# Side-chain chemistry at a minibinder interface with a bacterial nucleotide-binding protein

A site that mixes nonpolar side chains, acidic groups and exposed backbone poses a chemical problem: a binder must cover the nonpolar surface without leaving polar groups buried and unpaired. Here the site belongs to a nucleotide-binding protein from Paracidobacterium acidisoli, and its partner is a 94-residue minibinder. All structures and changes in binding described here are computed, and none is measured.

Target sequence: MSTETEKGLVIDANILIRAVFGRRVRRILETSDKAVFCCPEFCIEEARKRIPVIAERQSRDRHLSLLALDKVSLLITPVQEDFYQSLYADANARIASRDPDDWPIVATALFLNLAIWTEDLDFFGCGLPTWTTDRVEIYLRD

Starting binder: MREKFDRIIRRLRAFVDRLPDFPGVTEEQVETVRRLVQRFVDEYRETMREAGGRDPSPKTWRQLRMRLRQVFLHLLMIVPGNREVLALLRELEQ

Folding the sequences together gives this model.
């Protein structure tokens, strides 16, 4: 008897940031009870560095925004570089012509055999399933 | 679920103790696996401690399962097709 397959998505730092400042991404993360959301571990630190600047631009309290990141991060399973670093060559070949800094996202998705959730169209065509926020609920639908 | 994880972790640690005996496995690979396993064990113990005897939520168990799955997937990159690793991963996925 096959068991229900657990769904999962690899997200980038921009999805984390959207979850802090917006309701739609946060709601999806909070209510998708049967899915697992992963990201390269450094993406959380990237979001932590960018959030104070974004909060200031949006006239929001930067400390409360960082606390919101802490809460969102509890919904995310970070992936250490040790797990995906050996996939650099494959990941780089798939994405470097568009954005070489995105290889960790691709490598993590390759390692876990998961689709990518992102708003960055550069991931489309890398050979992995890719979902934008306005479409991701179709994938997560259960 | 605690009993399942505790059993899988015990078997995983025993397997890792034998990892240096496998042909083609380097010392660097062994040290990396040991560090990754120890980090998982530390986080698992902290999660159980924070629960204070209560059963963690289903979402927490799914995240722990994903973290432990990463260790097994990494092991399969080092020892492809290993029957014991595949069996433990299958047990984890139940």
């Amino acid at each position: 008897m096959s068991t229900e397959t657990e769904k999962g998505l690899v997200i980038d730092a921009n999805i984390l940031i959207r979850a802090v400042f917006g309701r739609r991404v946060r709601r999806i993360l909070e209510t998708s009870d049967k899915a697992v959301f992963c990201c390269p571990e450094f993406c959380i630190e990237e979001a932590r560095k960018r959030i104070p600047v974004i909060a200031e631009r949006q006239s929001r309290d930067r400390h409360l925004s960082l606390l919101a990141l802490d809460k969102v991060s509890l919904l995310i399973t970070p992936v250490q570089e040790d797990f995906y670093q050996s996939l650099y060559a494959d990941a780089n070949a798939r994405i470097a012509s568009r954005d070489p800094d995105d290889w960790p996202i691709v490598a993590t998705a390759l390692f876990l055999n998961l689709a990518i959730w992102t708003e960055d169209l550069d991931f489309f065509g890398c050979g992995l399933p890719t979902w934008t926020t306005d479409r991701v609920e179709i994938y997560l639908r259960d | 679920m605690r009993e399942k994880f505790d059993r899988i972790i015990r078997r995983l640690r025993a397997f890792v103790d034998r990892l240096p005996d496998f042909p083609g496995v380097t010392e660097e690979q062994v040290e990396t696996v040991r560090r990754l396993v120890q980090r998982f064990v530390d986080e698992y113990r902290e999660t159980m401690r924070e629960a204070g005897g209560r059963d963690p939520s289903p979402k927490t168990w799914r995240q722990l399962r994903m973290r432990l799955r990463q260790v097994f997937l990494h092991l399969l990159m080092i020892v492809p097709g290993n029957r014991e690793v595949l069996a433990l991963l299958r047990e984890l996925e139940q």

Binder helix 3 lays M66, Q70, V71, L73, H74 and M77 across a nonpolar patch that includes target V79, F83, F111 and L112. Its K59, R62 and Q63 meet the region around target D33 and L75, while R65 and R69 pair with target E6. Binder helix 2 contributes T32, R35, L36 and R39, facing target E41, Q80, D82 and F83.

Each step mutates the best design so far and is compared with it. Residues belong to the binder unless marked as the target's.

## Step 1. L36E/R67Q/L73P

L36E/R67Q/L73P is predicted to be harmful. The binder adopts a different pose, in which position 36 leaves target D82 and F83, position 67 leaves target P78, and position 73 moves from target F111 to F83. Proline may distort helix 3, but its effect cannot be separated from the other mutations.

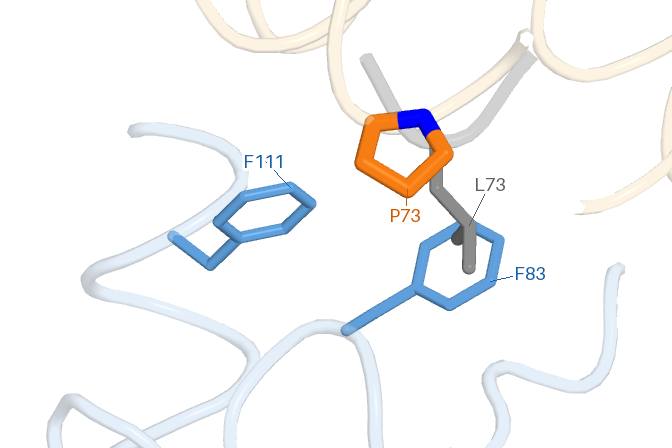
L73P near target F83 and F111, with the old binder overlaid on the new pose; close-ups show the old side chain in gray, the new in orange and target residues in blue. The close-ups each come from a single predicted structure, whose polar contacts are dashed; only those that persist from model to model count as bonds in the text.

## Step 2. R35Y/R39S/L73F

R35Y/R39S/L73F scores far below the starting design. The arginines that form salt bridges with target D82 and E41 are gone, and a larger ring replaces the leucine against target F111. The variant cannot be placed reliably on the target, so its new contacts are unknown.

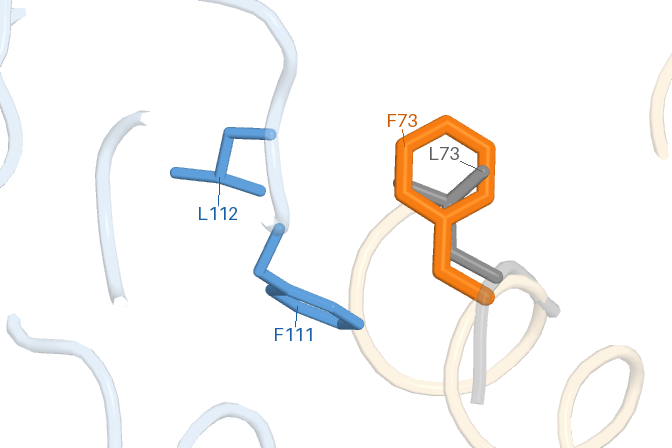
L73F beside target F111 and L112, with the variant superimposed on the earlier pose.

## Step 3. K59L

With K59L, predicted affinity falls sharply. K59 rests against target L75, whereas leucine finds no lasting partner and the binder shifts position. A nonpolar neighbour is evidently not enough to recommend leucine. This edge of the site may prefer a longer, flexible side chain with a positive tip.

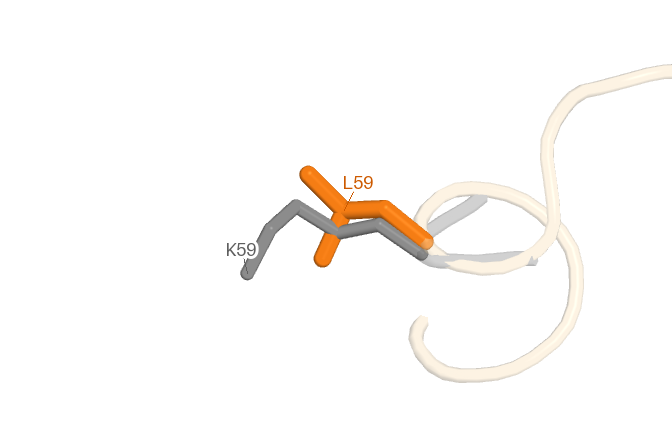
K59L, with the old binder overlaid on the new pose and no target residue near enough to draw.

## Step 4. R39A

R39A is predicted to be strongly deleterious. Arginine forms a salt bridge with target E41 and lies along target Q80, to which it also hydrogen-bonds. Alanine keeps none of these contacts, and the pose changes. The position probably needs a side chain with reach, although truncation does not reveal which lost interaction matters.

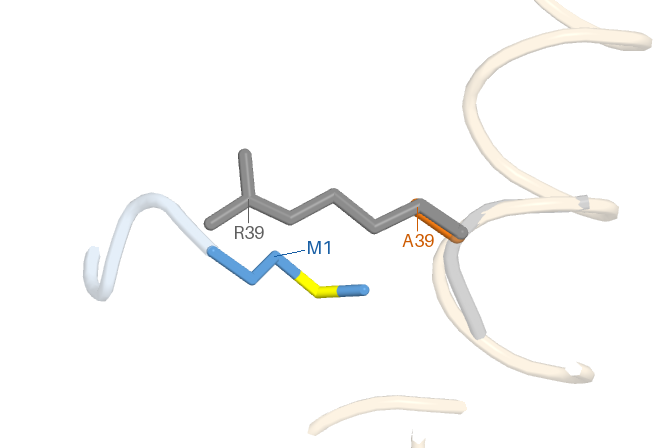
R39A and target M1, with the old binder overlaid on the new pose.

## Step 5. M66H/R67Y/R69Y

M66H/R67Y/R69Y is expected to hurt considerably. In the starting design, M66 nestles among target V36, C38, T77 and L112, R67 touches target P78, and R69 pairs with target E6. A rigid, polar histidine may fit the methionine's surroundings poorly, but no dependable arrangement emerges for the variant, and no single mutation can be blamed.

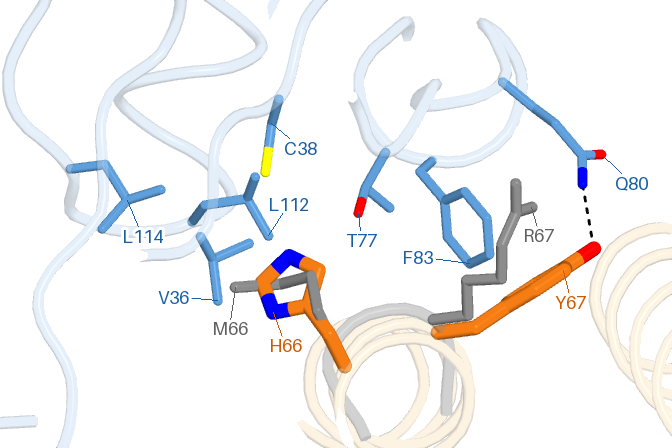
M66H and R67Y with target V36, C38, T77, Q80, F83, L112 and L114.

## Step 6. T32S/Q70F/M77E

T32S/Q70F/M77E scores below the starting design. S32 hydrogen-bonds to target D82, which threonine only touches, and E77 bonds to target S86 while staying against F111. F70 keeps the glutamine's contacts with target V79, F83 and F111 and spreads to C38, T77 and L112.

Meanwhile, M66 loses target C38 and T77, and R39 loses its hydrogen bond to target Q80. The ring may be taking over surface that its neighbour already covers.

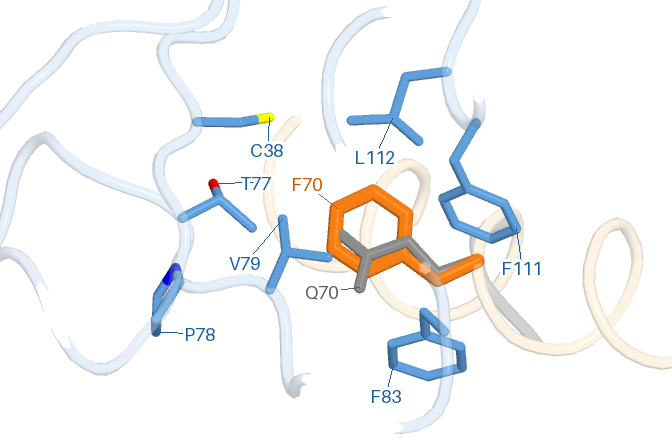
Q70F among target C38, T77, P78, V79, F83, F111 and L112.

## Step 7. L36F

Predicted affinity falls with L36F. Phenylalanine touches target D82 and F83 just as leucine does, but T32 parts from target D82, V71 from target F83, and R69 from its salt bridge with target E6. The extra bulk appears to unsettle other contacts without gaining a partner.

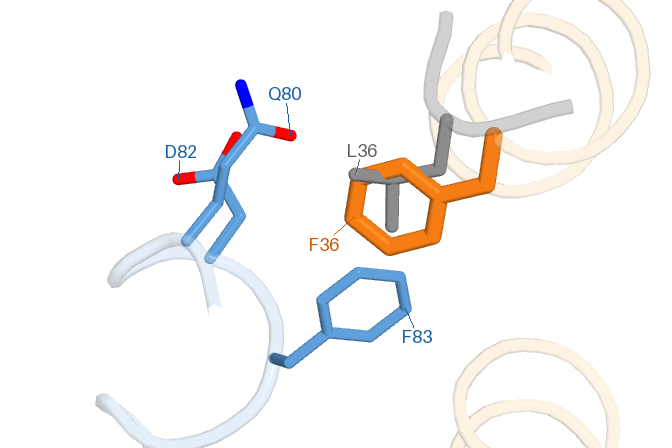
L36F against target Q80, D82 and F83.

## Step 8. R35I/R39Y/R65E

R35I/R39Y/R65E is predicted to be very harmful. It removes the arginines paired with target D82, E41 and E6, and puts a negative charge at the position that faces the last of these. Poorer charge complementarity is a plausible cause, though the modelled complex is too uncertain to show new contacts.

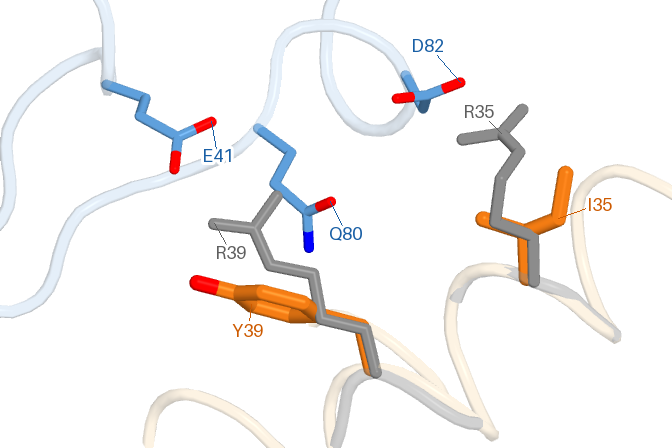
R39Y and R35I near target E41, Q80 and D82, with the variant superimposed on the earlier pose.

## Step 9. H74F

H74F is predicted to be beneficial. Histidine touches only target F83, whereas phenylalanine spans target F83 and F111. A fully nonpolar ring probably suits this aromatic surface better. The gain comes although Q63 loses its hydrogen bond to the backbone of target L75 and R69 its salt bridge with target E6. H74F is carried forward.

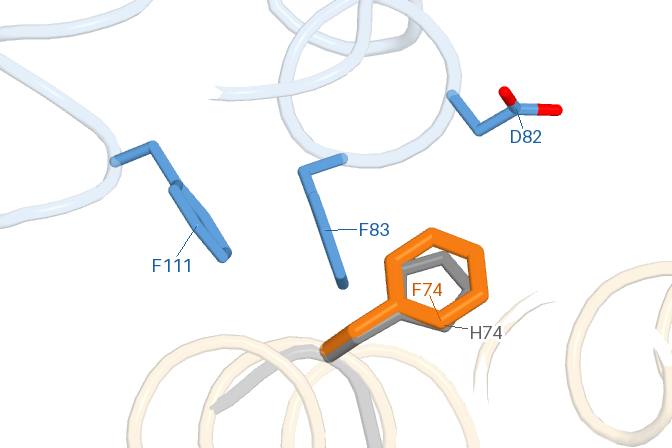
H74F with target D82, F83 and F111.

## Step 10. K59R/Q70F/M77R

K59R/Q70F/M77R scores below the H74F design. R59 stays against target L75, and R77 lies on target L87 and F111. F70 again extends to target C38 as M66 loses it, and R62 no longer rests on target E6 and K34. The ring is a shared suspect with step 6, but neither step isolates it.

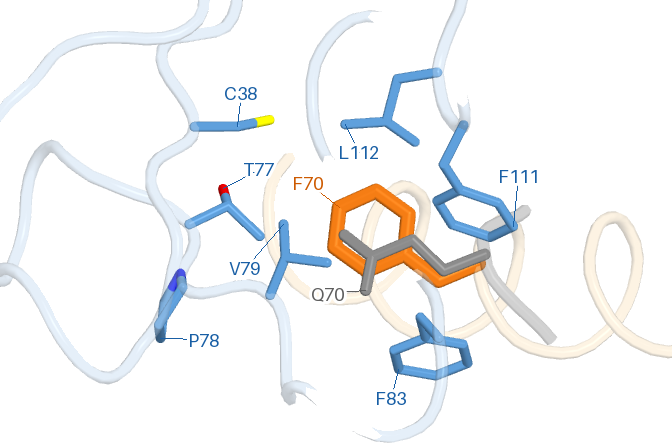
Q70F in the triple mutant, with target C38, T77, P78, V79, F83, F111 and L112.

## Step 11. Q70F

Q70F alone is expected to hurt. The ring adds target C38, T77 and L112 to the glutamine's partners, while M66 gives up target C38 and L73 gives up target L112. This suggests crowding along helix 3, which could also account for steps 6 and 10. More contact from one residue need not improve the whole interface.

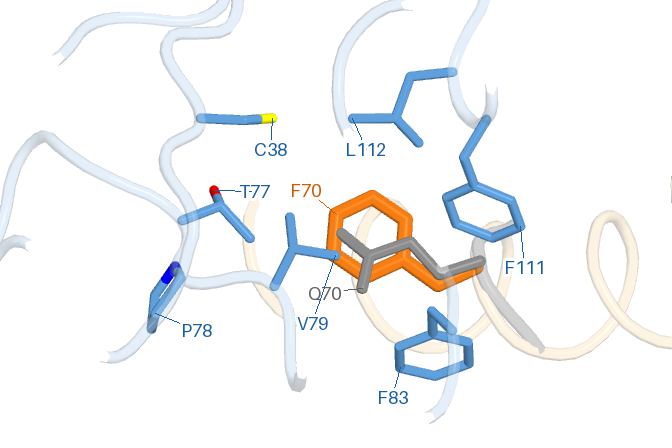
Q70F alone, with target C38, T77, P78, V79, F83, F111 and L112.

## Step 12. Q70L

Q70L is predicted to be deleterious. Leucine retains target V79, F83 and F111 and adds L112, and Q63 regains its bond to the backbone of target L75. However, F74 loses target F111, K59 loses target L75, and R39 loses its hydrogen bond to target Q80. Nonpolar character alone seems insufficient here, perhaps because a branched side chain, like a ring, disturbs its neighbours.

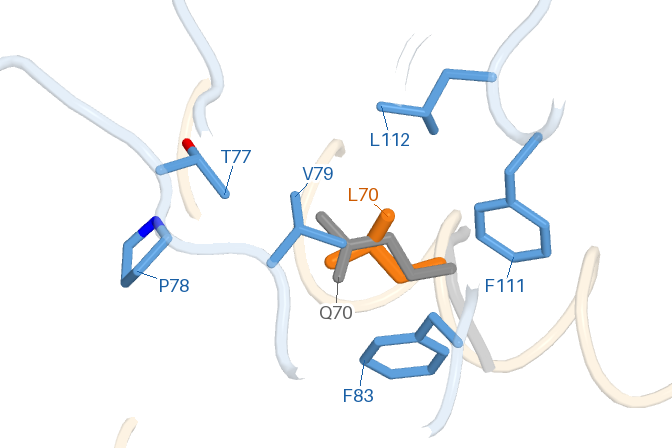
Q70L among target T77, P78, V79, F83, F111 and L112.

## Step 13. M77R

M77R is predicted to be neutral. Arginine keeps the contact with target F111, lies against target L87 and hydrogen-bonds to target S86, while Q63 recovers its bond to target L75. The arginine's hydrocarbon stem probably stands in for methionine, and the new bond may only repay the cost of shedding water. The mutation is not kept.

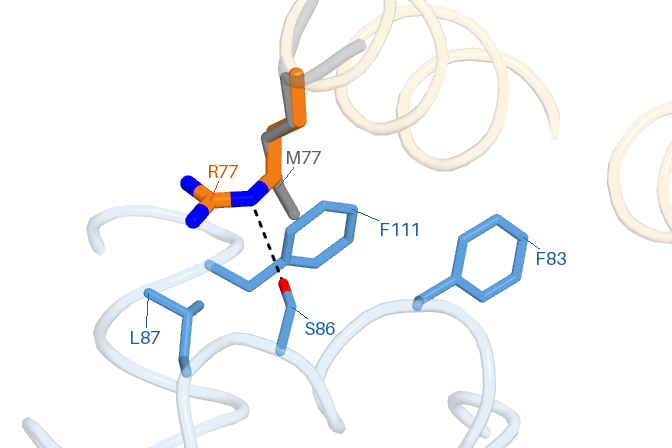
M77R beside target F83, S86, L87 and F111.

## Step 14. K59R/Q70M/V71L

With K59R/Q70M/V71L, predicted affinity rises. R59 keeps target L75, adds target D33 and hydrogen-bonds to the backbone of target L29 and E30. M70 adds target L112 to the glutamine's partners, and L71 remains on target F83. Elsewhere, L36 gains target Q80 and Q63 bonds to target L75 again, while R39 loses its hydrogen bond to target Q80 and M66 loses target T77.

M70 touches the same residues as L70, but F74 now stays on target F111, so an unbranched chain may fit more easily. Credit cannot be assigned, however, and R59 lacks these backbone bonds in step 10. All three mutations join H74F in the best design so far.

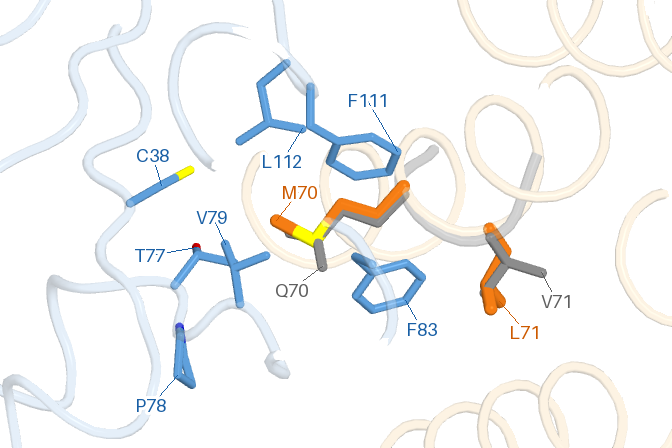
Q70M and V71L with target C38, T77, P78, V79, F83, F111 and L112.

## Step 15. L36E/L73D/E93K

L36E/L73D/E93K scores below the best design so far. E36 keeps target Q80 and F83 but loses D82, and D73 keeps target F111 but loses L112. Position 93, on helix 4, has no stable contact before or after. R39 leaves target Q80 and M77 leaves target L87, although M70 gains target T77 and R69 bonds to the backbone of target L112. Carboxylates probably suit neither the aromatic patch nor the vicinity of target D82.

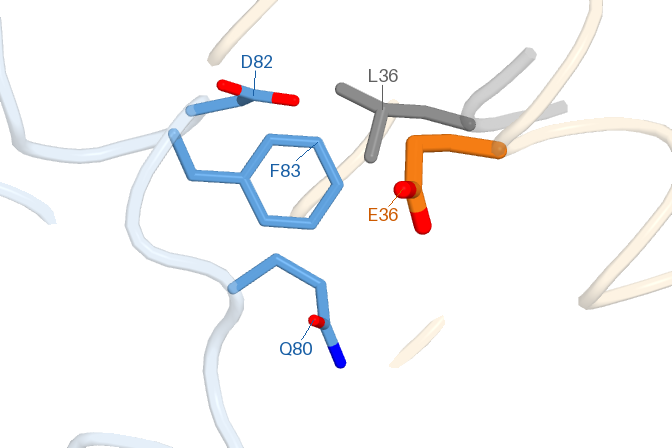
L36E near target Q80, D82 and F83.

## Step 16. R39M/Q63M/M77S

R39M/Q63M/M77S is predicted to be harmless, with no clear gain, and is not kept. M39 gives up the salt bridge with target E41 but stays on target Q80. M63 trades hydrogen bonds to the backbone of target L74 and L75 for contact with target L75 and I76. S77 disengages, and F74 loses target F111. Set beside R39A, this suggests that length matters more than charge at position 39, though gains and losses among the mutations could be cancelling.

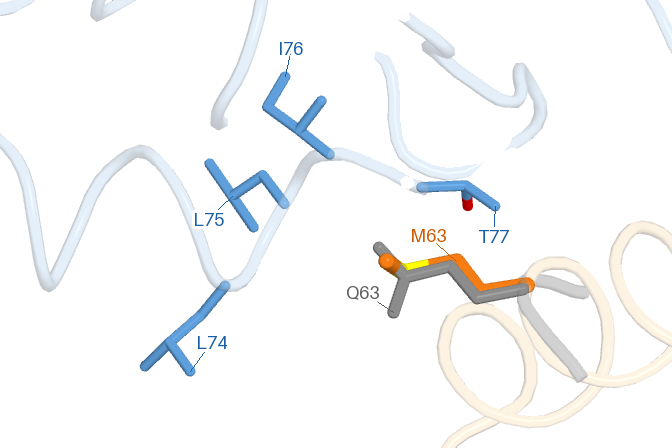
Q63M beside target L74, L75, I76 and T77.

## The final design

The best design overall comes from step 14. It carries K59R/Q70M/V71L/H74F, scores far above the starting design and has a confidently predicted interface.

Final sequence: MREKFDRIIRRLRAFVDRLPDFPGVTEEQVETVRRLVQRFVDEYRETMREAGGRDPSPRTWRQLRMRLRMLFLFLLMIVPGNREVLALLRELEQ

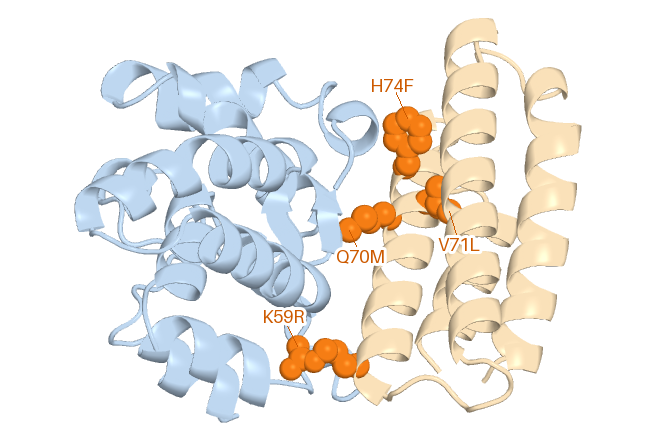
The final complex, with the target in pale blue, the binder in pale orange and side chains that differ from the start as orange spheres.

## What the target wants from a binder

The predictions favor a nonpolar face on helix 3, formed by M66, M70, L71, L73 and F74, over the patch around target F83, F111 and L112. Phenylalanine at 74 is the only gain isolated to one mutation. At 70, flexible methionine is favored in the company of R59 and L71, whereas phenylalanine and leucine each score below glutamine.

Around this core, the predictions favor a long, basic side chain at 59, leucine at 36, and a side chain at 39 long enough to lie along target Q80. R35 and R65 complement target D82 and E6, though neither is tested alone. Position 77 accepts arginine, and methionine at 63 with serine at 77 is tolerated alongside M39.

The predictions argue against alanine at 39, leucine at 59 and phenylalanine at 36. With less certainty, because the mutations come in groups, they also disfavor acidic residues at 36, 65 and 73, histidine at 66 and proline at 73. Above all, they discourage bulk that pushes neighbouring side chains off the target.